Designing a minibinder against a PqqD family protein from Reyranella

The target is a PqqD family protein from the bacterium Reyranella; the sequence used may be one domain of it. The site is mostly nonpolar. Its core is strand residues Val34 to Ile38, Glu41 to Leu45 and Ala50 to Leu55, flanked by the loop residue Gln56 and by helix residues Leu47, Gly59, Ile97, Ser100, Leu101 and Glu104. Two acids, Glu41 and Glu104, offer charge.

Target sequence: MLSKKSVVTLGVGILGSNGMNGSSLLYKKSARQVSCRINDEVAILDLDRAIYFGLQGVGVHIWDSLEQPRSVDDLCASVMAEFEVSEEACQADVVQILGSLEAEGLIEATR

The binder is a 69-residue minibinder. Its fourth strand pairs with the target's strand around Tyr52, while its first and second helices cover the neighboring surface.

Starting binder sequence: SMIEFLEKFMEKNGFDYKVEKDEEKNKSTYYVKDPDGTTTKVVAKRNGFLTIMRSSDPYLLLKLYLEAQ

Computed backbone of the complex, before any changes:
Amino acid sequence: MLSKKSVVTLGVGILGSNGMNGSSLLYKKSARQVSCRINDEVAILDLDRAIYFGLQGVGVHIWDSLEQPRSVDDLCASVMAEFEVSEEACQADVVQILGSLEAEGLIEATR
Amino acid sequence: SMIEFLEKFMEKNGFDYKVEKDEEKNKSTYYVKDPDGTTTKVVAKRNGFLTIMRSSDPYLLLKLYLEAQ
Repeated sequence: MLSKKSVVTLGVGILGSNGMNGSSLLYKKSARQVSCRINDEVAILDLDRAIYFGLQGVGVHIWDSLEQPRSVDDLCASVMAEFEVSEEACQADVVQILGSLEAEGLIEATR
Repeated sequence: SMIEFLEKFMEKNGFDYKVEKDEEKNKSTYYVKDPDGTTTKVVAKRNGFLTIMRSSDPYLLLKLYLEAQ
């Protein structure tokens, strides 16, 4: 009944590709950052480049979900479970947020 | 907001600052004097769900992060 509380992915889809060989991208947080919560936002610090980031809104939910490697599909499913949003709008937001985080080096794709 | 947190942090810790805001670009530039008179430039820019702050003194950003914890 509450299977979504423990389900990160279907698992079968990822395992069916025999690991992360590039056909299904998973994103994970970079090892070169630290983060903490400030009220309803997240602060992220990259000491190597002297850059400080703040995430808000659905970006906080996405950042929290990335405590484990996640695909775009994983993140969309997670956001839709918590927010009233269409699948199309959700995917657009997730892709935009991941793109911005990746461009800044805060997350990286794994093979 | 992250901008409000920065301002409160500077006021609490005795930093004087001057700010130039560009609302069309969602950008704020802070010229920060520490108690020793050294000037640090902090640029904050918002792009959707993400705010990016860059500083000419990374030690200032470390203090800001530690205050957030």

Nothing here was tested at the bench: structures and binding effects alike are a model's predictions. Each mutant is compared with the parent, the best design so far.

1. Problem: True or false: relative to the parent, glutamate in place of both Thr51 (strand 4) and Tyr65 (helix 2) would favor binding to the target.
Solution: True, by prediction, and this mutant becomes the parent. The contacts don't explain why. Tyr65 lay on the target's Val34, Ser35, Cys36, Leu45 and Tyr52 and hydrogen-bonded to the backbone of Ser35; Glu65 keeps only Leu45 and a hydrogen bond to Tyr52. Glu51 keeps the backbone pairing with Gly54 but sits near the target's Glu41, a like charge. The two mutations can't be separated.

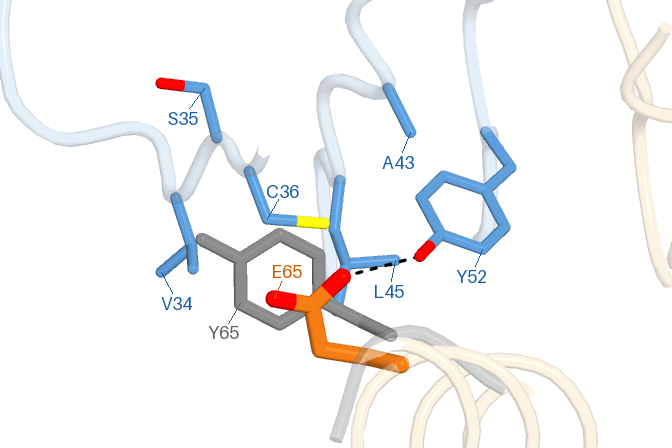
Tyr65 (gray) and its glutamate replacement (orange), with target residues Val34, Ser35, Cys36, Ala43, Leu45 and Tyr52 in blue. Throughout, dashed lines are the polar contacts of just the one model drawn; the text follows the consensus of the predictions, so the two can differ.

2. Problem: Does the mutant with aspartate in place of Glu51 and tyrosine in place of Glu65 bind the target more tightly than the parent does?
Solution: No, less tightly, the model predicts, so the parent stays. Yet Tyr65 regains its broad contact with Val34, Ser35, Cys36, Leu45 and Tyr52, adds Ala43, and again hydrogen-bonds to the backbone of Ser35. Asp51 keeps the backbone pairing with Gly54 and is no longer close to Glu41. The contacts look richer, not poorer, so they leave the result unexplained.

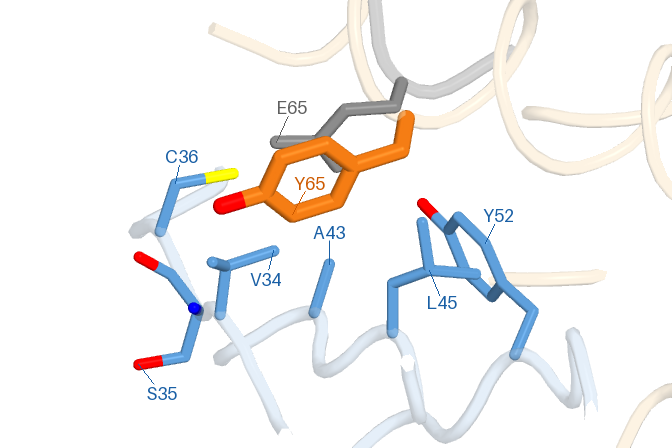
Tyrosine in place of Glu65, near target residues Val34, Ser35, Cys36, Ala43, Leu45 and Tyr52.

3. Problem: Would lysine in place of Leu62, in helix 2, hurt the binder's grip on the target?
Solution: Yes, it would weaken predicted binding by a wide margin; the parent stays. Leu62 only grazes the target's Leu47, whereas Lys62 lies against it, and the binder's Pro58 loses its own contact with Leu47. A likely reason is that a charged side chain is a poor partner for nonpolar leucine, even when the two touch.

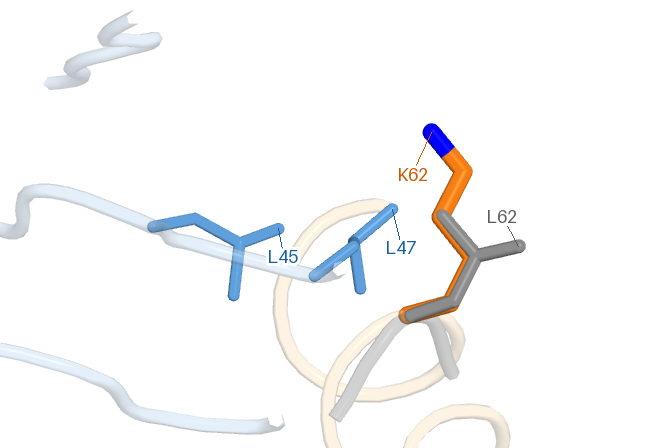
Lysine in place of Leu62, with target residues Leu45 and Leu47.

4. Problem: Would arginine in place of Met53, in strand 4, be a step backward for this binder?
Solution: Yes, predicted binding worsens greatly, and the parent is kept. Met53 pairs with the target's Tyr52 backbone to backbone and also rests its side chain on that residue. For the mutant, the model settles on no reliable pose, so there are no new contacts to compare. Plausibly, a long, charged side chain suits this spot less well than a nonpolar one.

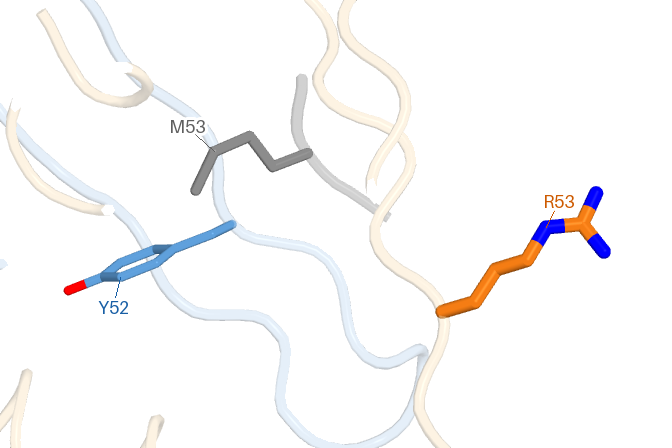
Arginine in place of Met53, laid onto the earlier design's pose, with target residue Tyr52.

5. Problem: Would four mutations together help or hurt the interaction with the target: aspartate in place of Arg46 (strand 3), leucine in place of Phe49 (the loop before strand 4), and alanine in place of Glu51 and valine in place of Ile52 (both strand 4)?
Solution: Hurt, and badly, according to the prediction; the parent stands. In it, Phe49 reaches the target's Val58, Asp93, Gln96 and Ile97, Ile52 touches Phe53 and Glu104, Glu51 pairs with Gly54, and Arg46 is only marginally in contact with Gln56. The mutant's placement is too uncertain to read, so the blame can't be divided among the four.

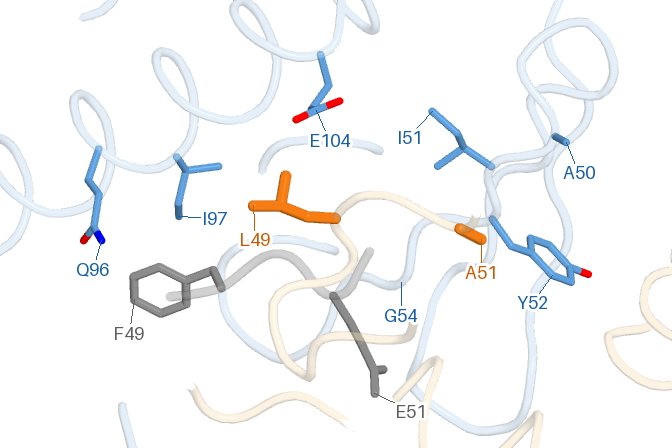
Leucine in place of Phe49 and alanine in place of Glu51, laid onto the earlier pose, near target residues Ala50, Ile51, Tyr52, Gly54, Gln96, Ile97 and Glu104.

6. Problem: True or false: relative to the parent, four strand 4 mutations, methionine in place of Leu50, threonine in place of both Glu51 and Ile52, and leucine in place of Met53, would favor binding to the target.
Solution: True, the model predicts, and this mutant is the new parent. Met50 still covers the target's Phe53 and Leu55 but leaves Ser100. Thr51 keeps the pairing with Gly54 without a negative charge near Glu41, which may help. Thr52 keeps Phe53 and gives up Glu104, while Leu53 holds Tyr52 just as Met53 did. Phe49 regains its backbone pairing with Gln56. No single mutation can claim the gain.

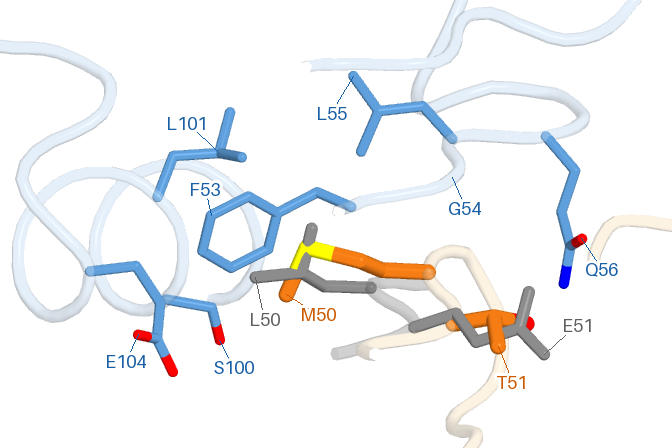
Methionine in place of Leu50 and threonine in place of Glu51, near target residues Phe53, Gly54, Leu55, Gln56, Ser100, Leu101 and Glu104.

7. Problem: Does the mutant with methionine in place of Leu53 (strand 4) and aspartate in place of Ala68 (near the end of helix 2) bind the target more tightly than the parent does?
Solution: No, far less tightly, by prediction; the parent stays. The listed contacts are the same: residue 53 still pairs with and covers the target's Tyr52, and residue 68 still touches Ile38. What differs is the chemistry. Aspartate sets a charge against nonpolar Ile38, a plausible cause, though the change at 53 isn't ruled out.

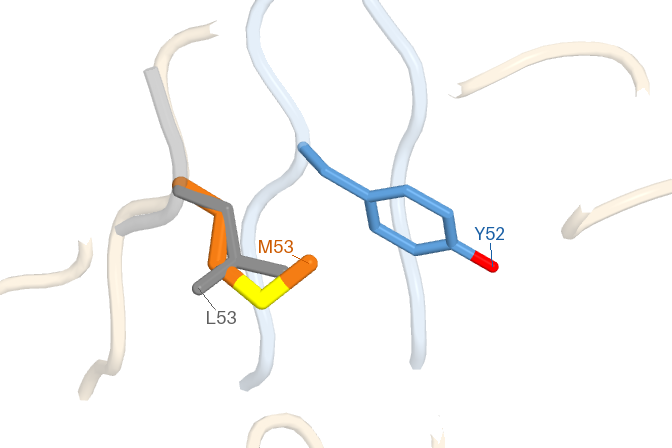
Methionine in place of Leu53, with target residue Tyr52.

8. Problem: Would serine in place of Thr51 and tyrosine in place of Arg54, both in strand 4, hurt the binder's grip on the target?
Solution: Yes, the model expects much weaker binding, and the parent is retained. Ser51 keeps the backbone pairing with the target's Gly54. Arg54 had rested on Ile51 and formed a salt bridge with Glu104; Tyr54 keeps only Ile51. Losing that charge pair probably matters, but the two mutations came together.

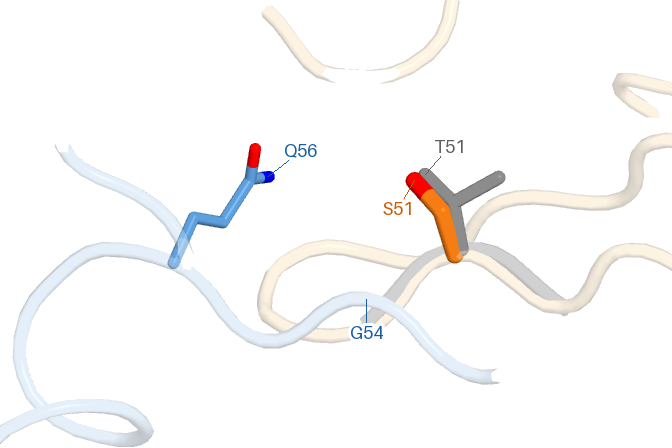
Serine in place of Thr51, with target residues Gly54 and Gln56.

9. Problem: Would tyrosine in place of Leu53 and glutamate in place of Ala68 be a step backward for this binder?
Solution: Yes, predicted binding worsens sharply; the parent is unchanged. In the parent, Leu53 pairs with and covers the target's Tyr52, and small Ala68 sits on Ile38. The model gives no trustworthy pose for the mutant. Glutamate would bring a charge to nonpolar Ile38, which may contribute, but the share owed to Tyr53 is unknown.

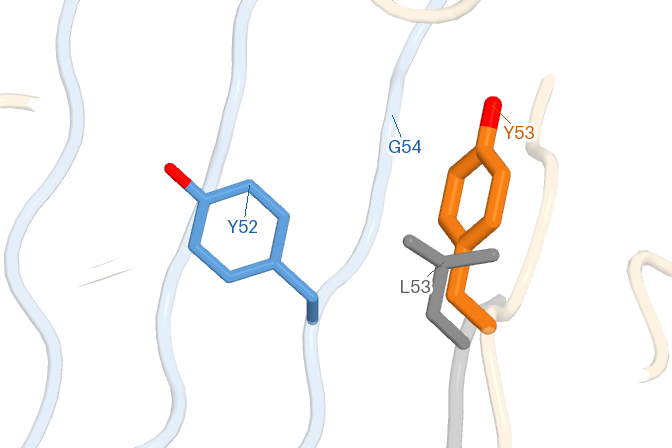
Tyrosine in place of Leu53, with target residues Tyr52 and Gly54.

10. Problem: Would phenylalanine in place of Met2 (helix 1), leucine in place of Met50 (strand 4), and valine in place of Leu61 and phenylalanine in place of Glu65 (both helix 2) help or hurt the interaction with the target?
Solution: Hurt, strongly, in the model's estimate; the parent holds. Phe65 spreads over the target's Val34, Ser35, Cys36, Leu45 and Tyr52, and Phe2 reaches Tyr52, Phe53 and Gly54. Leu50 keeps Met50's contacts. Val61, however, keeps only Tyr52, where Leu61 also touched Leu45, Ala50 and Ile51. The shorter side chain may be part of the problem, but four mutations are mixed here.

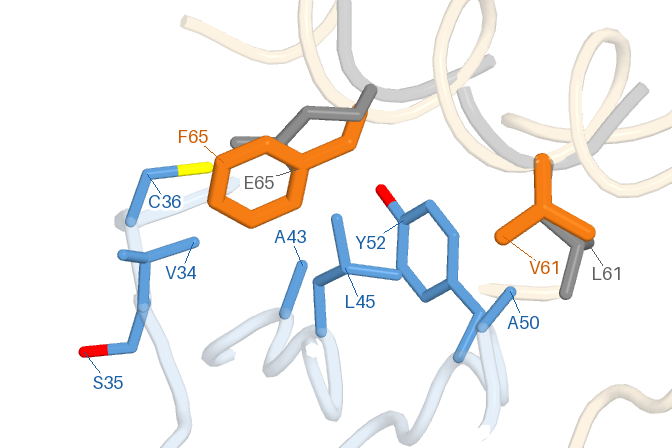
Phenylalanine in place of Glu65 and valine in place of Leu61, near target residues Val34, Ser35, Cys36, Ala43, Leu45, Ala50 and Tyr52.

11. Problem: True or false: relative to the parent, tyrosine in place of Phe49, in the loop before strand 4, would favor binding to the target.
Solution: False; it is predicted to disfavor binding, and the parent stays. Phe49 nestles among the target's Leu55, Gly59, Ile97, Ser100 and Leu101. Tyr49 keeps Ile97 and the backbone pairing with Gln56, but shifts to Met1, Val58 and Asp93, with a hydrogen bond to Asp93. The added hydroxyl is probably unwelcome in the mostly nonpolar pocket, and the new hydrogen bond doesn't make up for it.

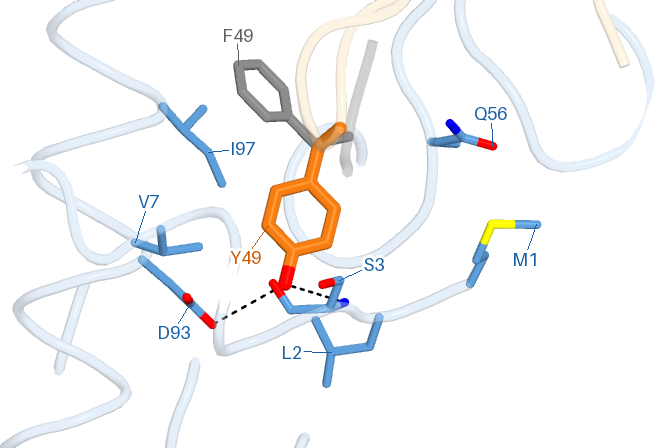
Tyrosine in place of Phe49, with target residues Met1, Leu2, Ser3, Val7, Gln56, Asp93 and Ile97.

12. Problem: Does the mutant with alanine in place of Met2, in helix 1, bind the target more tightly than the parent does?
Solution: Yes, more tightly, by prediction, and it becomes the parent. This is a single mutation, so the gain is its own. Ala2 still touches the target's Tyr52 but gives up Ala43. Elsewhere, Phe5 loses Ile38 and Glu65 loses its hydrogen bond to Tyr52. Contacts have only been lost, so they don't account for the improvement.

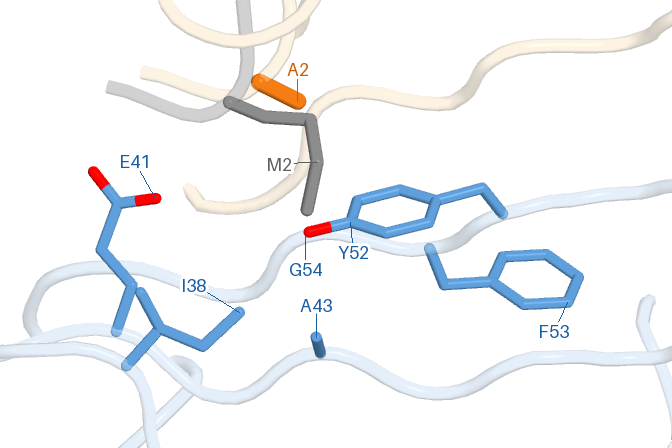
Alanine in place of Met2, near target residues Ile38, Glu41, Ala43, Tyr52, Phe53 and Gly54.

13. Problem: Would phenylalanine in place of both Ala2 (helix 1) and Leu62 (helix 2) hurt the binder's grip on the target?
Solution: Yes, it would weaken binding considerably, the model predicts; the parent remains. Phe2 gathers many contacts, with the target's Ile38, Ala43, Tyr52, Phe53 and Gly54, plus a backbone hydrogen bond to Glu41. Phe62, though, loses Leu62's hold on Leu47. Bulk may be poorly tolerated at one or both positions, but the pair can't be untangled.

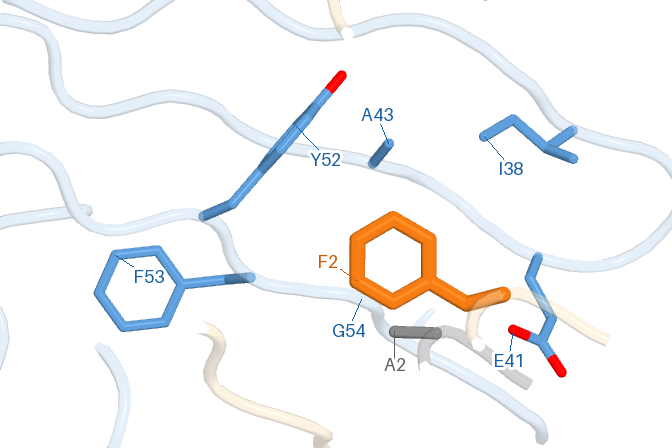
Phenylalanine in place of Ala2, near target residues Ile38, Glu41, Ala43, Tyr52, Phe53 and Gly54.

14. Problem: Would arginine in place of Ala2 be a step backward for this binder?
Solution: Yes, predicted binding worsens by a large margin, and the parent is kept. On paper the mutation looks attractive: Arg2 forms a salt bridge with the target's Glu41 and touches Tyr52 and Gly54, where Ala2 had only Tyr52. Met50 does lose Phe53. Perhaps a large side chain costs more here than the charge pair returns, though the contacts alone don't show it.

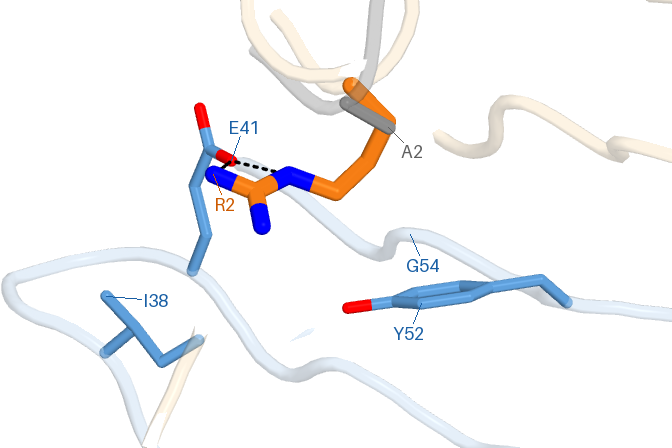
Arginine in place of Ala2, with target residues Ile38, Glu41, Tyr52 and Gly54.

15. Problem: Would isoleucine in place of Phe49 and histidine in place of Arg54 help or hurt the interaction with the target?
Solution: Hurt, by a wide margin, in the prediction; the parent stays. Ile49 keeps the backbone pairing with the target's Gln56 and the contact with Ile97, but loses Leu55, Gly59, Ser100 and Leu101. His54 stays on Ile51 without the salt bridge to Glu104. A smaller, nonaromatic side chain and a lost charge pair are both plausible causes, not separable here.

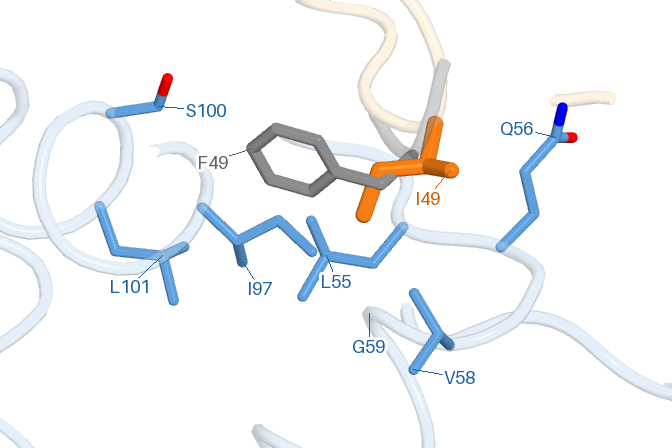
Isoleucine in place of Phe49, with target residues Leu55, Gln56, Val58, Gly59, Ile97, Ser100 and Leu101.

16. Problem: True or false: relative to the parent, valine in place of Asn47 (loop), histidine in place of Leu53 and lysine in place of Arg54 (both strand 4), and glutamine in place of Leu61 (helix 2) would favor binding to the target.
Solution: False; the model expects them to disfavor binding strongly, and the parent stands. There, Leu61 covers the target's Leu45, Ala50, Ile51 and Tyr52, Leu53 covers Tyr52, and Arg54 bridges to Glu104; Asn47 makes little contact. No dependable pose emerges for the mutant. Polar glutamine probably suits that nonpolar patch poorly, but four mutations share the result.

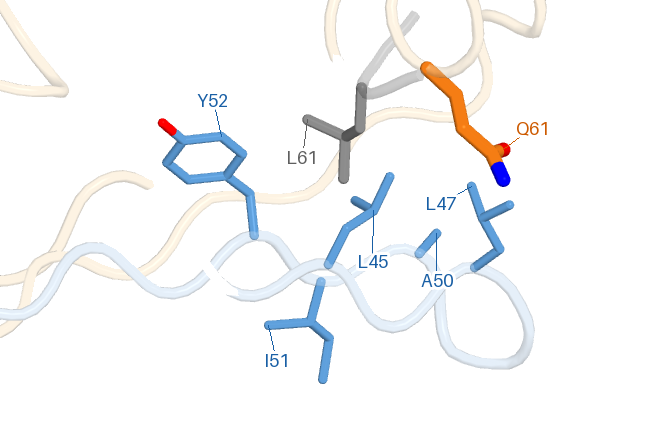
Glutamine in place of Leu61, laid onto the earlier design's pose, with target residues Leu45, Leu47, Ala50, Ile51 and Tyr52.

17. Problem: Does the mutant with phenylalanine in place of Glu65 and valine in place of Ala68, both in helix 2, bind the target more tightly than the parent does?
Solution: Yes, more tightly, the model predicts, and it becomes the parent. Glu65 touched only the target's Leu45; Phe65 covers Val34, Ser35, Cys36, Ala43, Ile44, Leu45 and Tyr52. Val68 stays on Ile38, and Phe5 touches Ile38 again. Nonpolar side chains on a largely nonpolar surface are a likely reason, with the credit shared between the two.

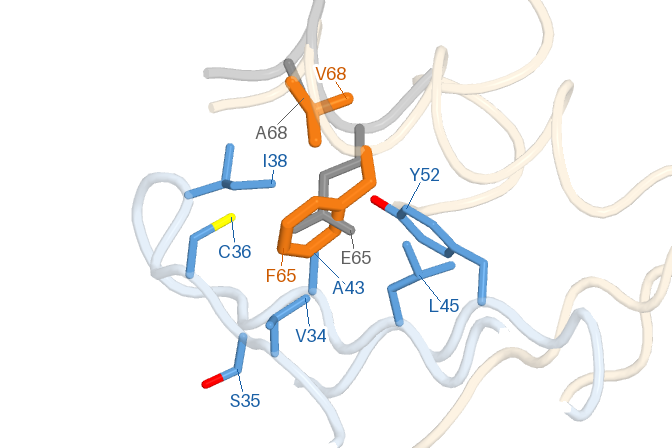
Phenylalanine in place of Glu65 and valine in place of Ala68, near target residues Val34, Ser35, Cys36, Ile38, Ala43, Leu45 and Tyr52.

The best design overall is the mutant from problem 17, predicted to bind far better than the starting binder. It differs from the start by Ala2, Met50, Thr52, Leu53, Phe65 and Val68; residue 51 is threonine again.

Final binder sequence: SAIEFLEKFMEKNGFDYKVEKDEEKNKSTYYVKDPDGTTTKVVAKRNGFMTTLRSSDPYLLLKLFLEVQ

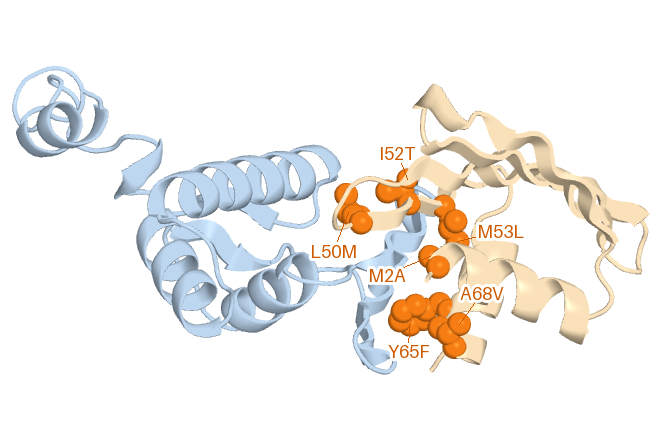
The whole final complex, target pale blue and binder pale orange, with side chains that differ from the start as orange spheres.

What this target wants from a binder

The predictions favor a nonpolar interface with one well-placed charge. Position 49 wants phenylalanine, set among the target's Leu55, Gly59, Ile97, Ser100 and Leu101; tyrosine alone is predicted to be worse, and isoleucine and leucine fail in company. In strand 4, keep the backbone pairing with Tyr52 and Gly54, a nonpolar residue such as leucine at 53, and arginine at 54 for Glu104. No replacement at 54 succeeds, though each came with other mutations.

In helix 2, leucine suits 61 and 62, and lysine at 62 is clearly disfavored. At 68, valine appears in the best design, while both mutants with an acid there do far worse. Position 65 is less settled: phenylalanine is in the best design but also in a failed fourfold mutant, and glutamate once beat tyrosine in mixed company.

At position 2, keep the side chain small. Alanine is predicted to beat methionine, and arginine fails despite its salt bridge with Glu41. The wider caution is that added contacts, even charged ones, don't guarantee better predicted binding.